Side-chain substitutions in a minibinder against a DUF4364 family protein

The site considered here, on a DUF4364 family protein from Bacillota, mixes exposed aromatic rings and leucines with charged and hydroxyl-bearing side chains. A binder has to cover the nonpolar surface without stripping the polar groups of water and leaving them unpaired. All structures and binding effects below are computed rather than measured, and may be mistaken.

The target sequence, possibly one domain of the protein, is: MIVNVEREPELSLYYLGSVLLKILKSKKVIPIDVLFQEIQNQLKRKIHVDFLYYALDWLFLLSLIKIEEGKVYYENKRTNSAQNQTF

The starting 90-residue minibinder is: MFLYRLKEILRILRRQSSGRWKELFEYAEKLVDEAIKEGKVDGELFIILDILEAYLHAVKENYPDIVPEELIEAFKDKIKEFYEEIIKNQ

Computed backbone of the complex, before any changes:
């Protein structure tokens, strides 16, 4: 399993989760492939894309994001729900 | 159904944990599985919320300057949602 080498699984959820939230709050919506490049730029290293998906699943289950048509949306129910839900 | 969302959170935490935490989340998943199988929600499920609260405390201690307040509050809110659902469905 790629996740467990020098990095604890909990660090992947919380550290990557914090970086993802920072990016998403700034941009509000971002294609997944662009998000992957941006997170690697901020970490100053390459990571396996599976780490991105694990962190996204976590944020989704906490109701902080949604994913539609290859794009990730920041969706805190108390902040910008109108721009993401009114379609 | 809130039990499926609770199980999904527990499954992620179990898969991303090791040692004692992994064992606690395995136990918690079994409690949820039994509740789903029997279609019955009772007070034993509050044990799961105690585990989640202890885990959140440990996360805050291990990563005090990394984890954003918003993520912590989202986790607390989710625990509160589960508490209310257990009460409602008991």
């Amino acid at each position: 399993m790629i996740v467990n080498v020098e990095r604890e699984p909990e660090l992947s959820l919380y550290y990557l989760g914090s970086v993802l939230l920072k990016i998403l709050k700034s941009k509000k919506v971002i294609p997944i492939d662009v998000l992957f490049q941006e997170i690697q730029n901020q970490l100053k290293r390459k990571i396996h894309v599976d780490f991105l998906y694990y962190a996204l699943d976590w944020l989704f289950l906490l109701s902080l994001i949604k994913i539609e048509e290859g794009k990730v949306y920041y969706e805190n129910k108390r902040t910008n729900s109108a721009q993401n839900q009114t379609f | 159904m809130f039990l499926y969302r609770l199980k999904e959170i527990l499954r992620i935490l179990r898969r991303q944990s090791s040692g004692r935490w992994k064992e606690l989340f395995e136990y918690a998943e079994k409690l949820v599985d039994e509740a789903i199988k029997e279609g019955k929600v009772d007070g034993e499920l509050f044990i799961i919320l105690d585990i989640l609260e202890a885990y959140l405390h440990a996360v805050k201690e291990n990563y005090p300057d990394i984890v954003p307040e918003e993520l912590i509050e989202a986790f607390k809110d989710k625990i509160k949602e589960f508490y209310e659902e257990i009460i409602k469905n008991q």

In the starting model, binder helix 1 lies against target L13, D57, W58 and L61. Helix 3 and the following loop cover target Y14, Y15 and S18, while helix 4 extends over target L62 and L64 to K25 and Y74. Each candidate is made from, and compared with, the template, meaning the best design so far.

Where E70S/L71V is made, predicted affinity falls steeply. In the template, binder E70 forms a salt bridge with target K25 and hydrogen bonds to target Y74 and N76, while binder L71 rests among target Y14, L21 and L62. The candidate cannot be placed reliably, so lost charge and shorter reach are only plausible causes.

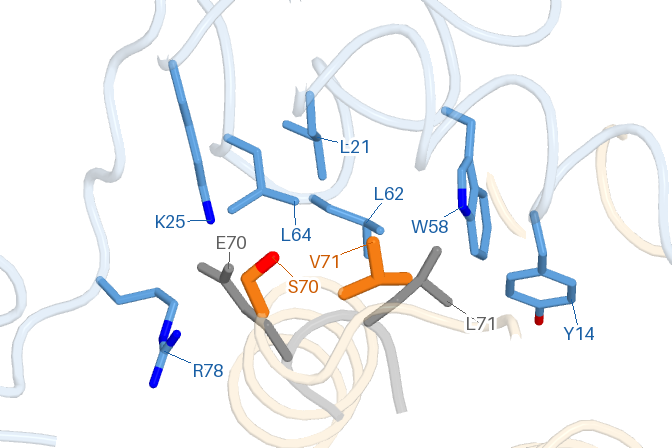
E70S/L71V near target Y14, K25 and L62, with old side chains gray, new ones orange and target residues blue. The close-ups each come from a single predicted structure, whose polar contacts are dashed; only those that persist from model to model count as bonds in the text.

The expectation is that L13I/Q16A/Y63I/L71A weakens binding. No dependable binding geometry emerges. The alanines remove most of the side chains that meet target L13 and Y14, which may leave nonpolar surface uncovered, although the isoleucines could also contribute.

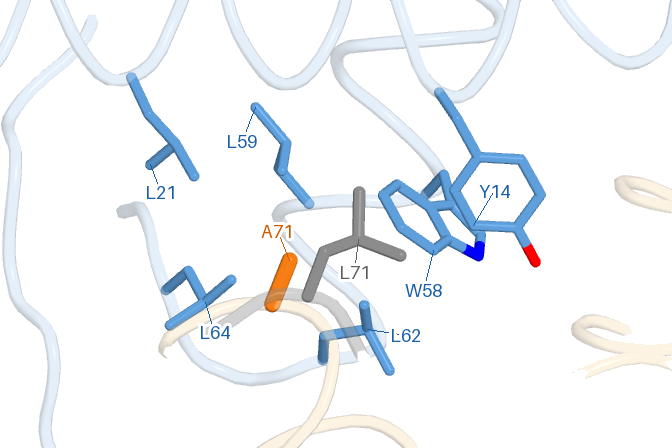
L71A among target Y14, L21, W58 and L62.

The L13F/Q16E/S17N/F75I candidate's affinity is predicted to sink below the template's. Binder L13 and F75 both lean on target W58 in the template, and enlarging one while shrinking the other may spoil the fit around the indole. The new contacts are uncertain.

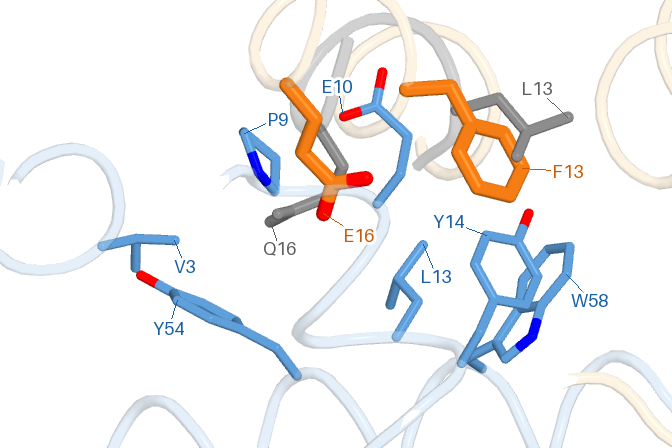
Q16E and L13F, overlaid on the template's pose, near target E10, L13 and W58.

Binding after L13F/I66L is modelled as weaker, with no settled orientation. Both substitutions keep their positions hydrophobic, so shape is the likelier problem, either a rigid ring beside target W58 or altered branching beside target Y15.

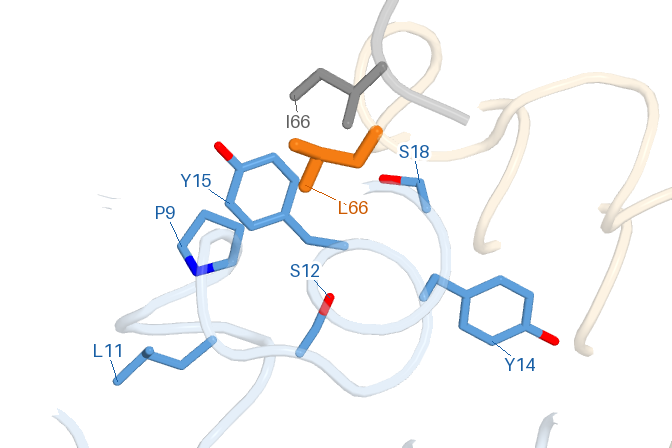
I66L beside target L11, Y14 and Y15.

For E8T/I9V, computed affinity is down. Both original binder residues touch target L61, and the shorter, β-branched replacements may fail to reach it. The modelled complex is too uncertain to confirm this.

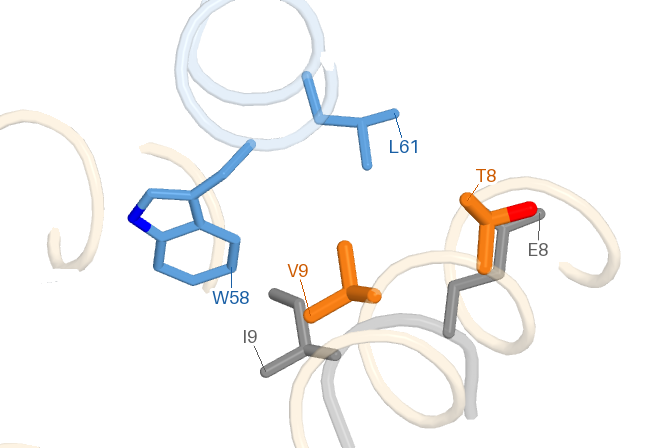
E8T/I9V with target W58 and L61.

Where L13M/Q16G/V67F/E70Y is introduced, predicted affinity drops sharply. The new interface is undefined, but tyrosine cannot replace the salt bridge to target K25. Glycine may also loosen binder helix 1, and phenylalanine may crowd target Y14.

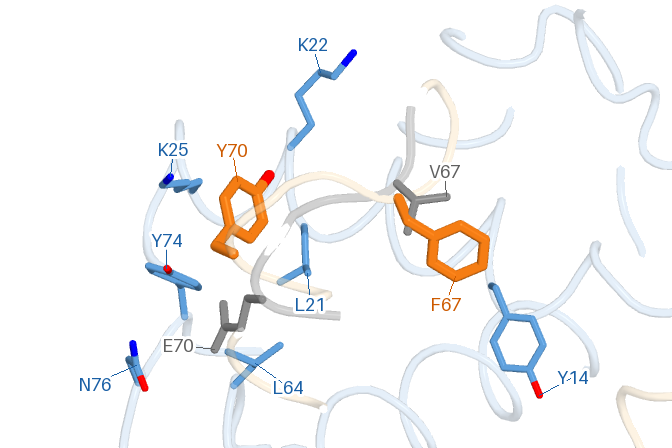
E70Y and V67F near target Y14, K25 and Y74.

I9R/E70Q/F75Y/K78R is expected to weaken binding greatly. Glutamine keeps the size of binder E70 but loses its charge, while R9 and Y75 bring polar groups to positions that faced target L61 and W58. Without a trustworthy complex, these possible costs remain conjecture.

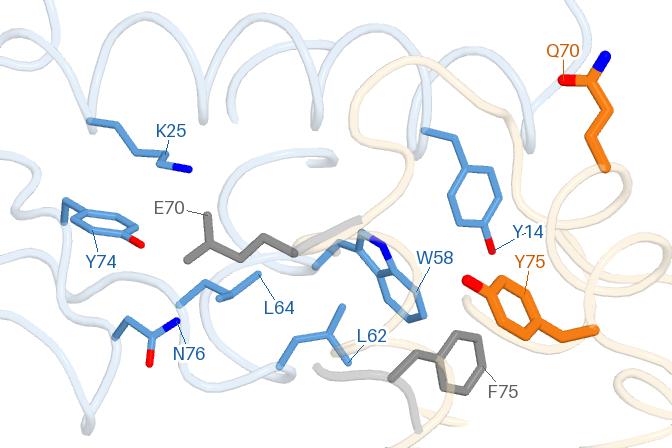
E70Q and F75Y, superimposed on the template's pose, with target K25, W58 and Y74.

The E8F/V67M/P68I/E70N candidate's computed affinity lies far below the template's, and its placement is unresolved. The charge opposite target K25 is again removed. Replacing binder P68, which touches target S18, may additionally relax the loop leading into helix 4.

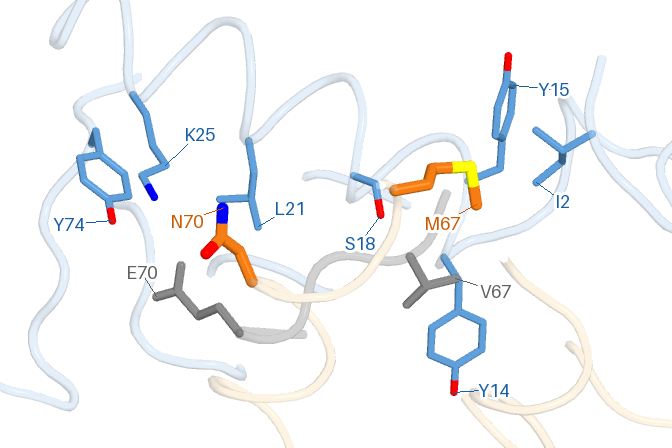
E70N and V67M near target Y14, S18, K25 and Y74.

Binding after L13M/Y55R is predicted to be about the same. Binder M13 keeps contact with target W58 and adds Y14, whereas binder R55 leaves target Y14 for E10. Elsewhere, binder R15 meets target Y54, and binder Q16 hydrogen bonds to target S12. Gains and losses may cancel, and neither substitution is carried forward.

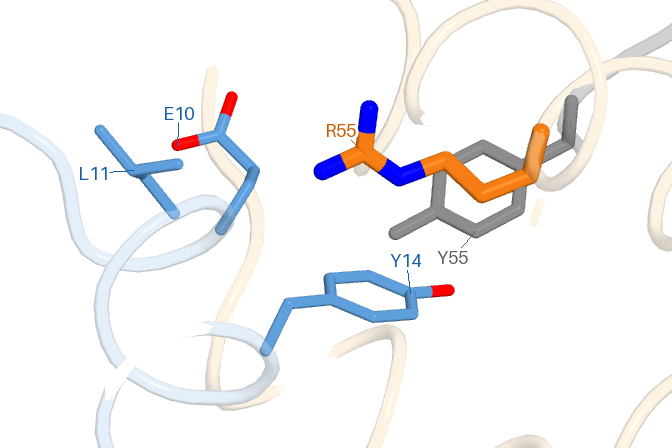
Y55R with target E10, L11 and Y14.

For Y55T/L71F/F75K/K78R, predicted affinity is sharply down. No reliable arrangement is found. Lysine puts a charge where binder F75 covered target W58, which is probably costly, and the substitutions at binder positions 55 and 71 reshape the surface facing target Y14.

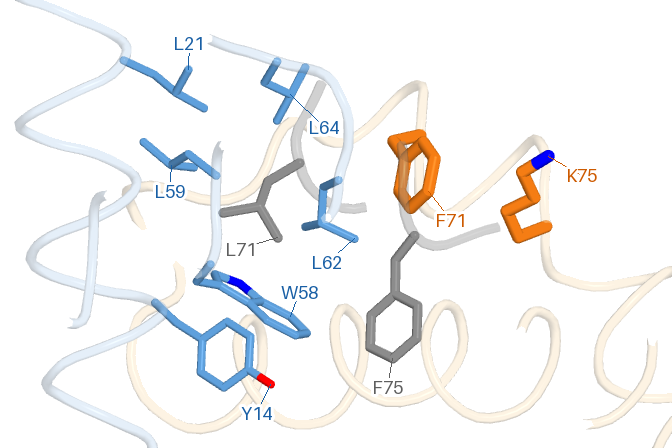
L71F and F75K, overlaid on the template's pose, among target Y14, W58 and L62.

Where L13Y/L71M/F75A/K78V is made, modelled affinity declines. Alanine removes the ring next to target W58, and valine lacks the amine with which binder K78 can hydrogen bond to target S63. The new contacts are unclear, and no single substitution can be blamed.

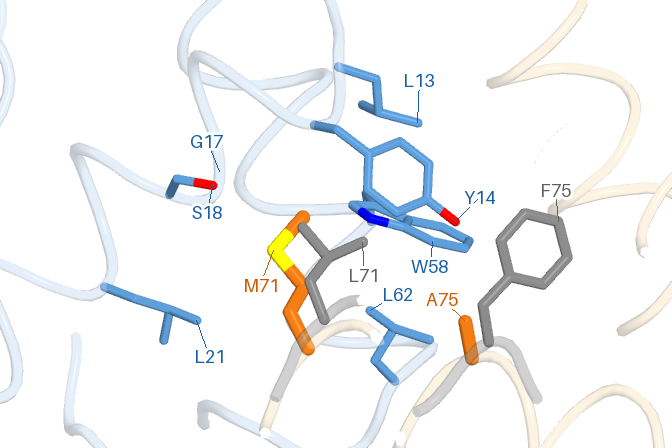
L71M and F75A near target Y14, G17, W58 and L62.

The prediction is that L13Q/S17A/I66M/K78E weakens binding severely. The candidate has no well-defined position on the target. Possible causes include an amide replacing leucine against target W58, and a charge reversal where binder K78 lay along target L62 and bonded to S63.

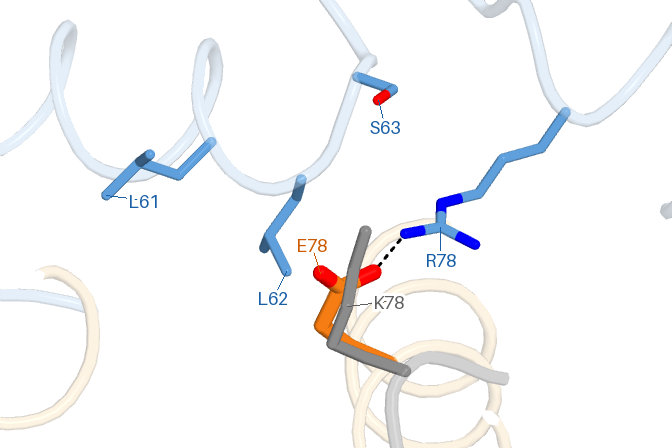
K78E beside target L62, S63 and R78.

The Q16Y/Y63M/V67T/E70D candidate's affinity is expected to sink far below the template's. Aspartate retains the charge but may be too short to engage both target K25 and Y74. Bulk at binder position 16 or polarity at 67 could matter as much, and the doubtful geometry cannot distinguish them.

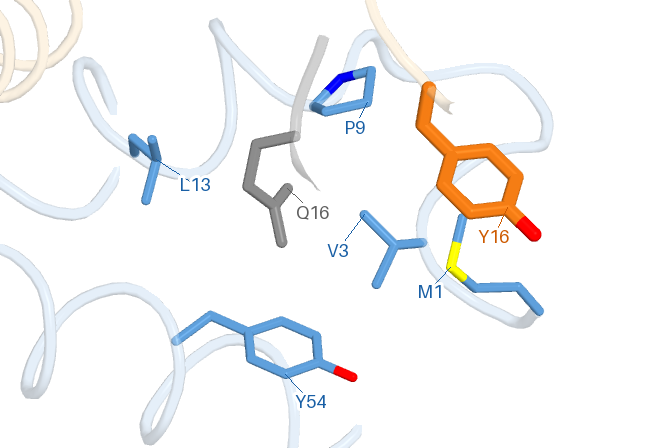
Q16Y, placed on the template's pose, near target P9, L13 and Y54.

Binding after I12V/Q16Y/Y63H/A74W is computed to be much weaker, although binder E70 is intact. Tryptophan may not fit where alanine met target L64, and valine offers less surface to target L13 and W58. No credible complex is available to test either idea.

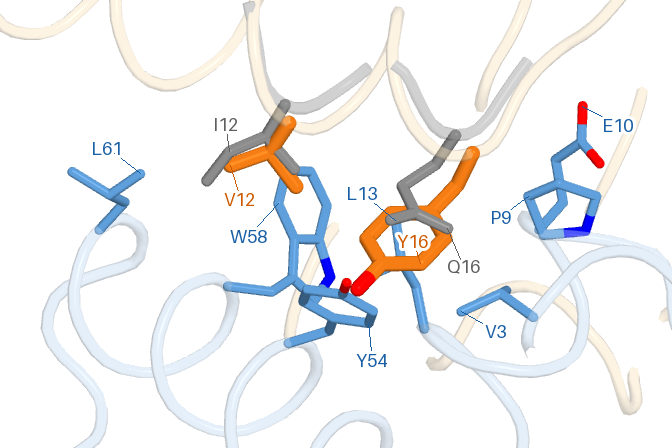
Q16Y and I12V, overlaid on the template's pose, with target L13, Y54 and W58.

For S17T/L71M, predicted affinity is up. Binder T17 touches target E10, where serine had no steady partner. Binder M71 stays against target Y14 but exchanges L21 and L62 for G17, suggesting that its flexible chain suits the space over the glycine. Binder R15 also gains target Y54, and binder Y55 gains a hydrogen bond to target E10. The individual contributions are not isolated, and both substitutions enter the template.

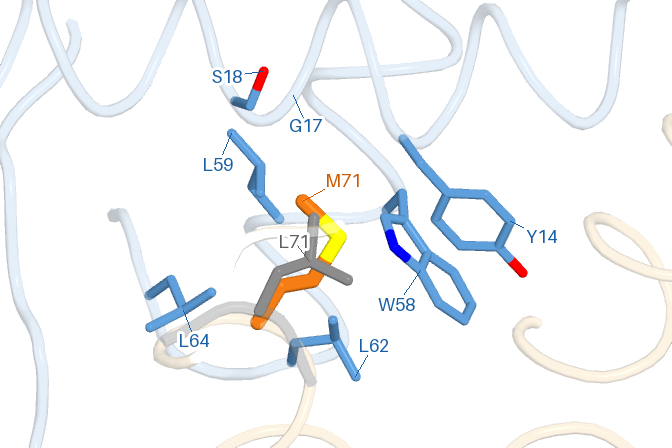
L71M beside target Y14, G17 and W58.

Where I9M/I12L/Q16N/Y55H is made, predicted affinity climbs substantially. Binder M9 reaches target W58 as well as L61. Binder L12 keeps target L13, D57 and W58 while trading L61 for Y54. Binder N16 preserves the backbone-to-backbone hydrogen bond with target E10, gives up target P9, and gains contact with Y54 and a hydrogen bond to S12. Binder H55 still hydrogen bonds to target Y14 but loses the tyrosine's other contacts there and with target E10. A closer fit of helix 1 around the target's aromatic rings may explain the gain, though the credit belongs to the set, which is carried forward whole.

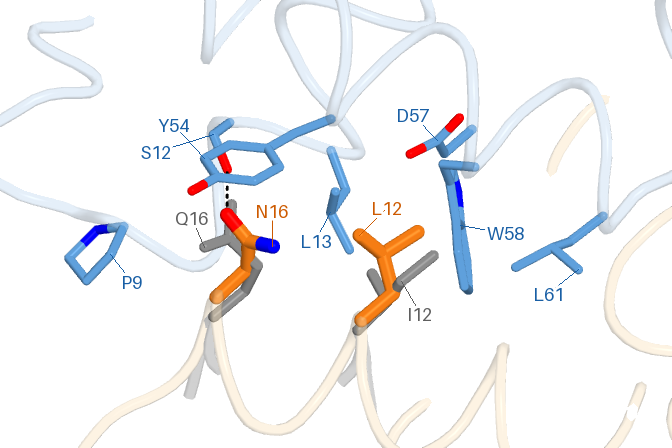
I12L and Q16N among target S12, L13, Y54 and W58.

R15V/Y63Q/P68H/E73F is expected to weaken binding relative to this new template. Binder H68 adds contacts with target L21 and K22 and a backbone hydrogen bond to S18, and binder V15 settles against target Y54. However, F73 loses the salt bridge to target R78, Q63 leaves target L11, and binder N16 loses its hydrogen bonds to target E10 and S12. Binder E8 also approaches the like-charged target D57. The added packing apparently fails to repay these costs.

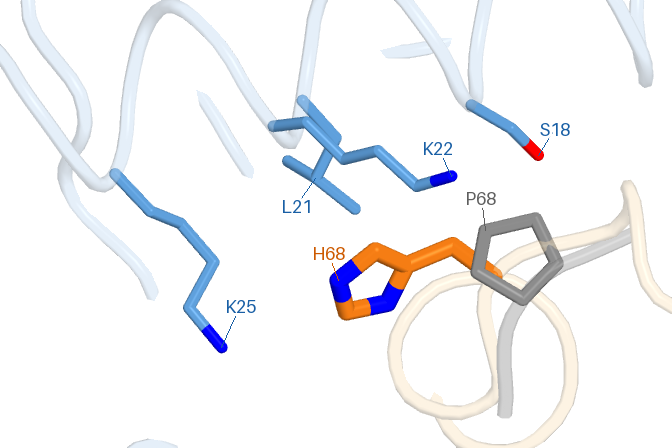
P68H with target S18, L21, K22 and K25.

The L12M/V59I candidate's modelled affinity falls below the template's. Binder M12 keeps target Y54, D57 and W58 but exchanges target L13 for L61, while binder I59 meets target Y14 as valine did. These small differences do not clearly explain the decline.

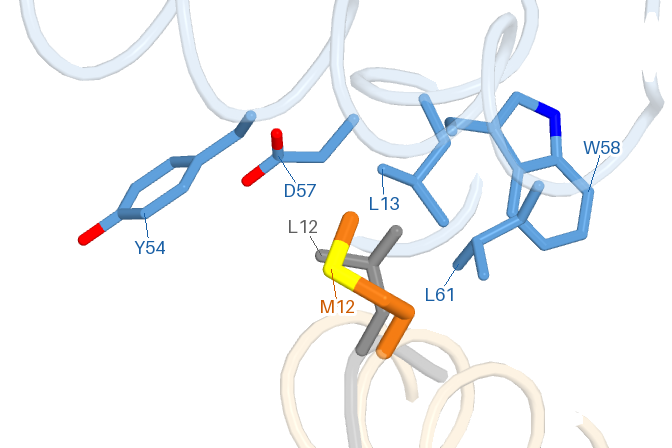
L12M among target L13, Y54, D57, W58 and L61.

Binding after E8R/E73W is predicted to be far weaker. Binder E8 only grazed target L61, whereas R8 contacts target Y54 and pairs with D57, as binder R5 now does too. The binder shifts, its L12 and L13 both leave target W58, and W73 touches target R78 without the former salt bridge. The new ion pairs seem to come at the expense of more valuable nonpolar packing.

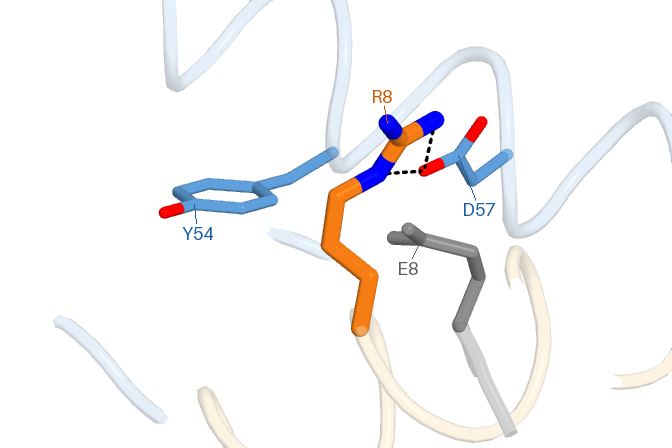
E8R near target Y54 and D57, with the template overlaid on the new pose.

The best design overall carries I9M/I12L/Q16N/S17T/Y55H/L71M. It is predicted to bind far better than the starting design, and its interface is modelled with confidence.

Its sequence is: MFLYRLKEMLRLLRRNTSGRWKELFEYAEKLVDEAIKEGKVDGELFIILDILEAHLHAVKENYPDIVPEEMIEAFKDKIKEFYEEIIKNQ

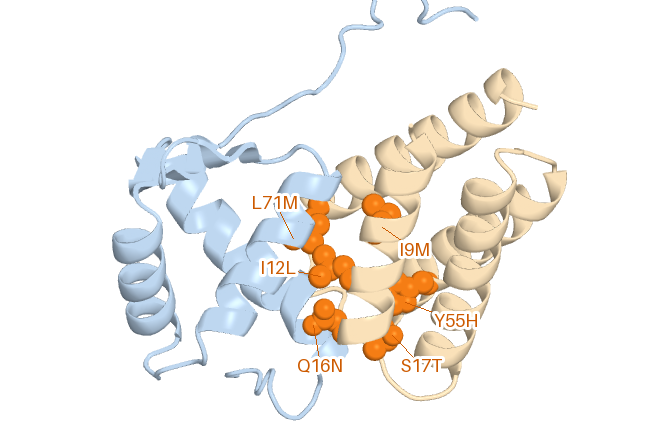
The whole final complex, with the target pale blue, the binder pale orange and side chains that differ from the start as orange spheres.

The predictions favor a binder that surrounds target W58 and Y14 with well-fitted nonpolar side chains. Binder M9, L12, L13 and F75 cover the tryptophan, while V59, V67 and M71 cover the tyrosine and H55 hydrogen bonds to it. Beside this core, the best design has a short amide at binder position 16, bonding to target E10 and S12, and threonine at 17. At the rim, the models favor glutamates at binder positions 70, 73 and 81, opposite target K25, R78 and K77, and lysine at 78 beside target L62 and S63.

The predictions disfavor replacing binder E70, since every candidate that does so fares far worse. Losses also accompany replacement of binder F75 or E73, aromatic bulk at binder positions 13, 16 or 74, and short side chains at 71. Because substitutions always come in groups, these preferences are inferences. More generally, the models favor keeping target W58 covered and the existing polar pairs intact over adding contacts that disturb them.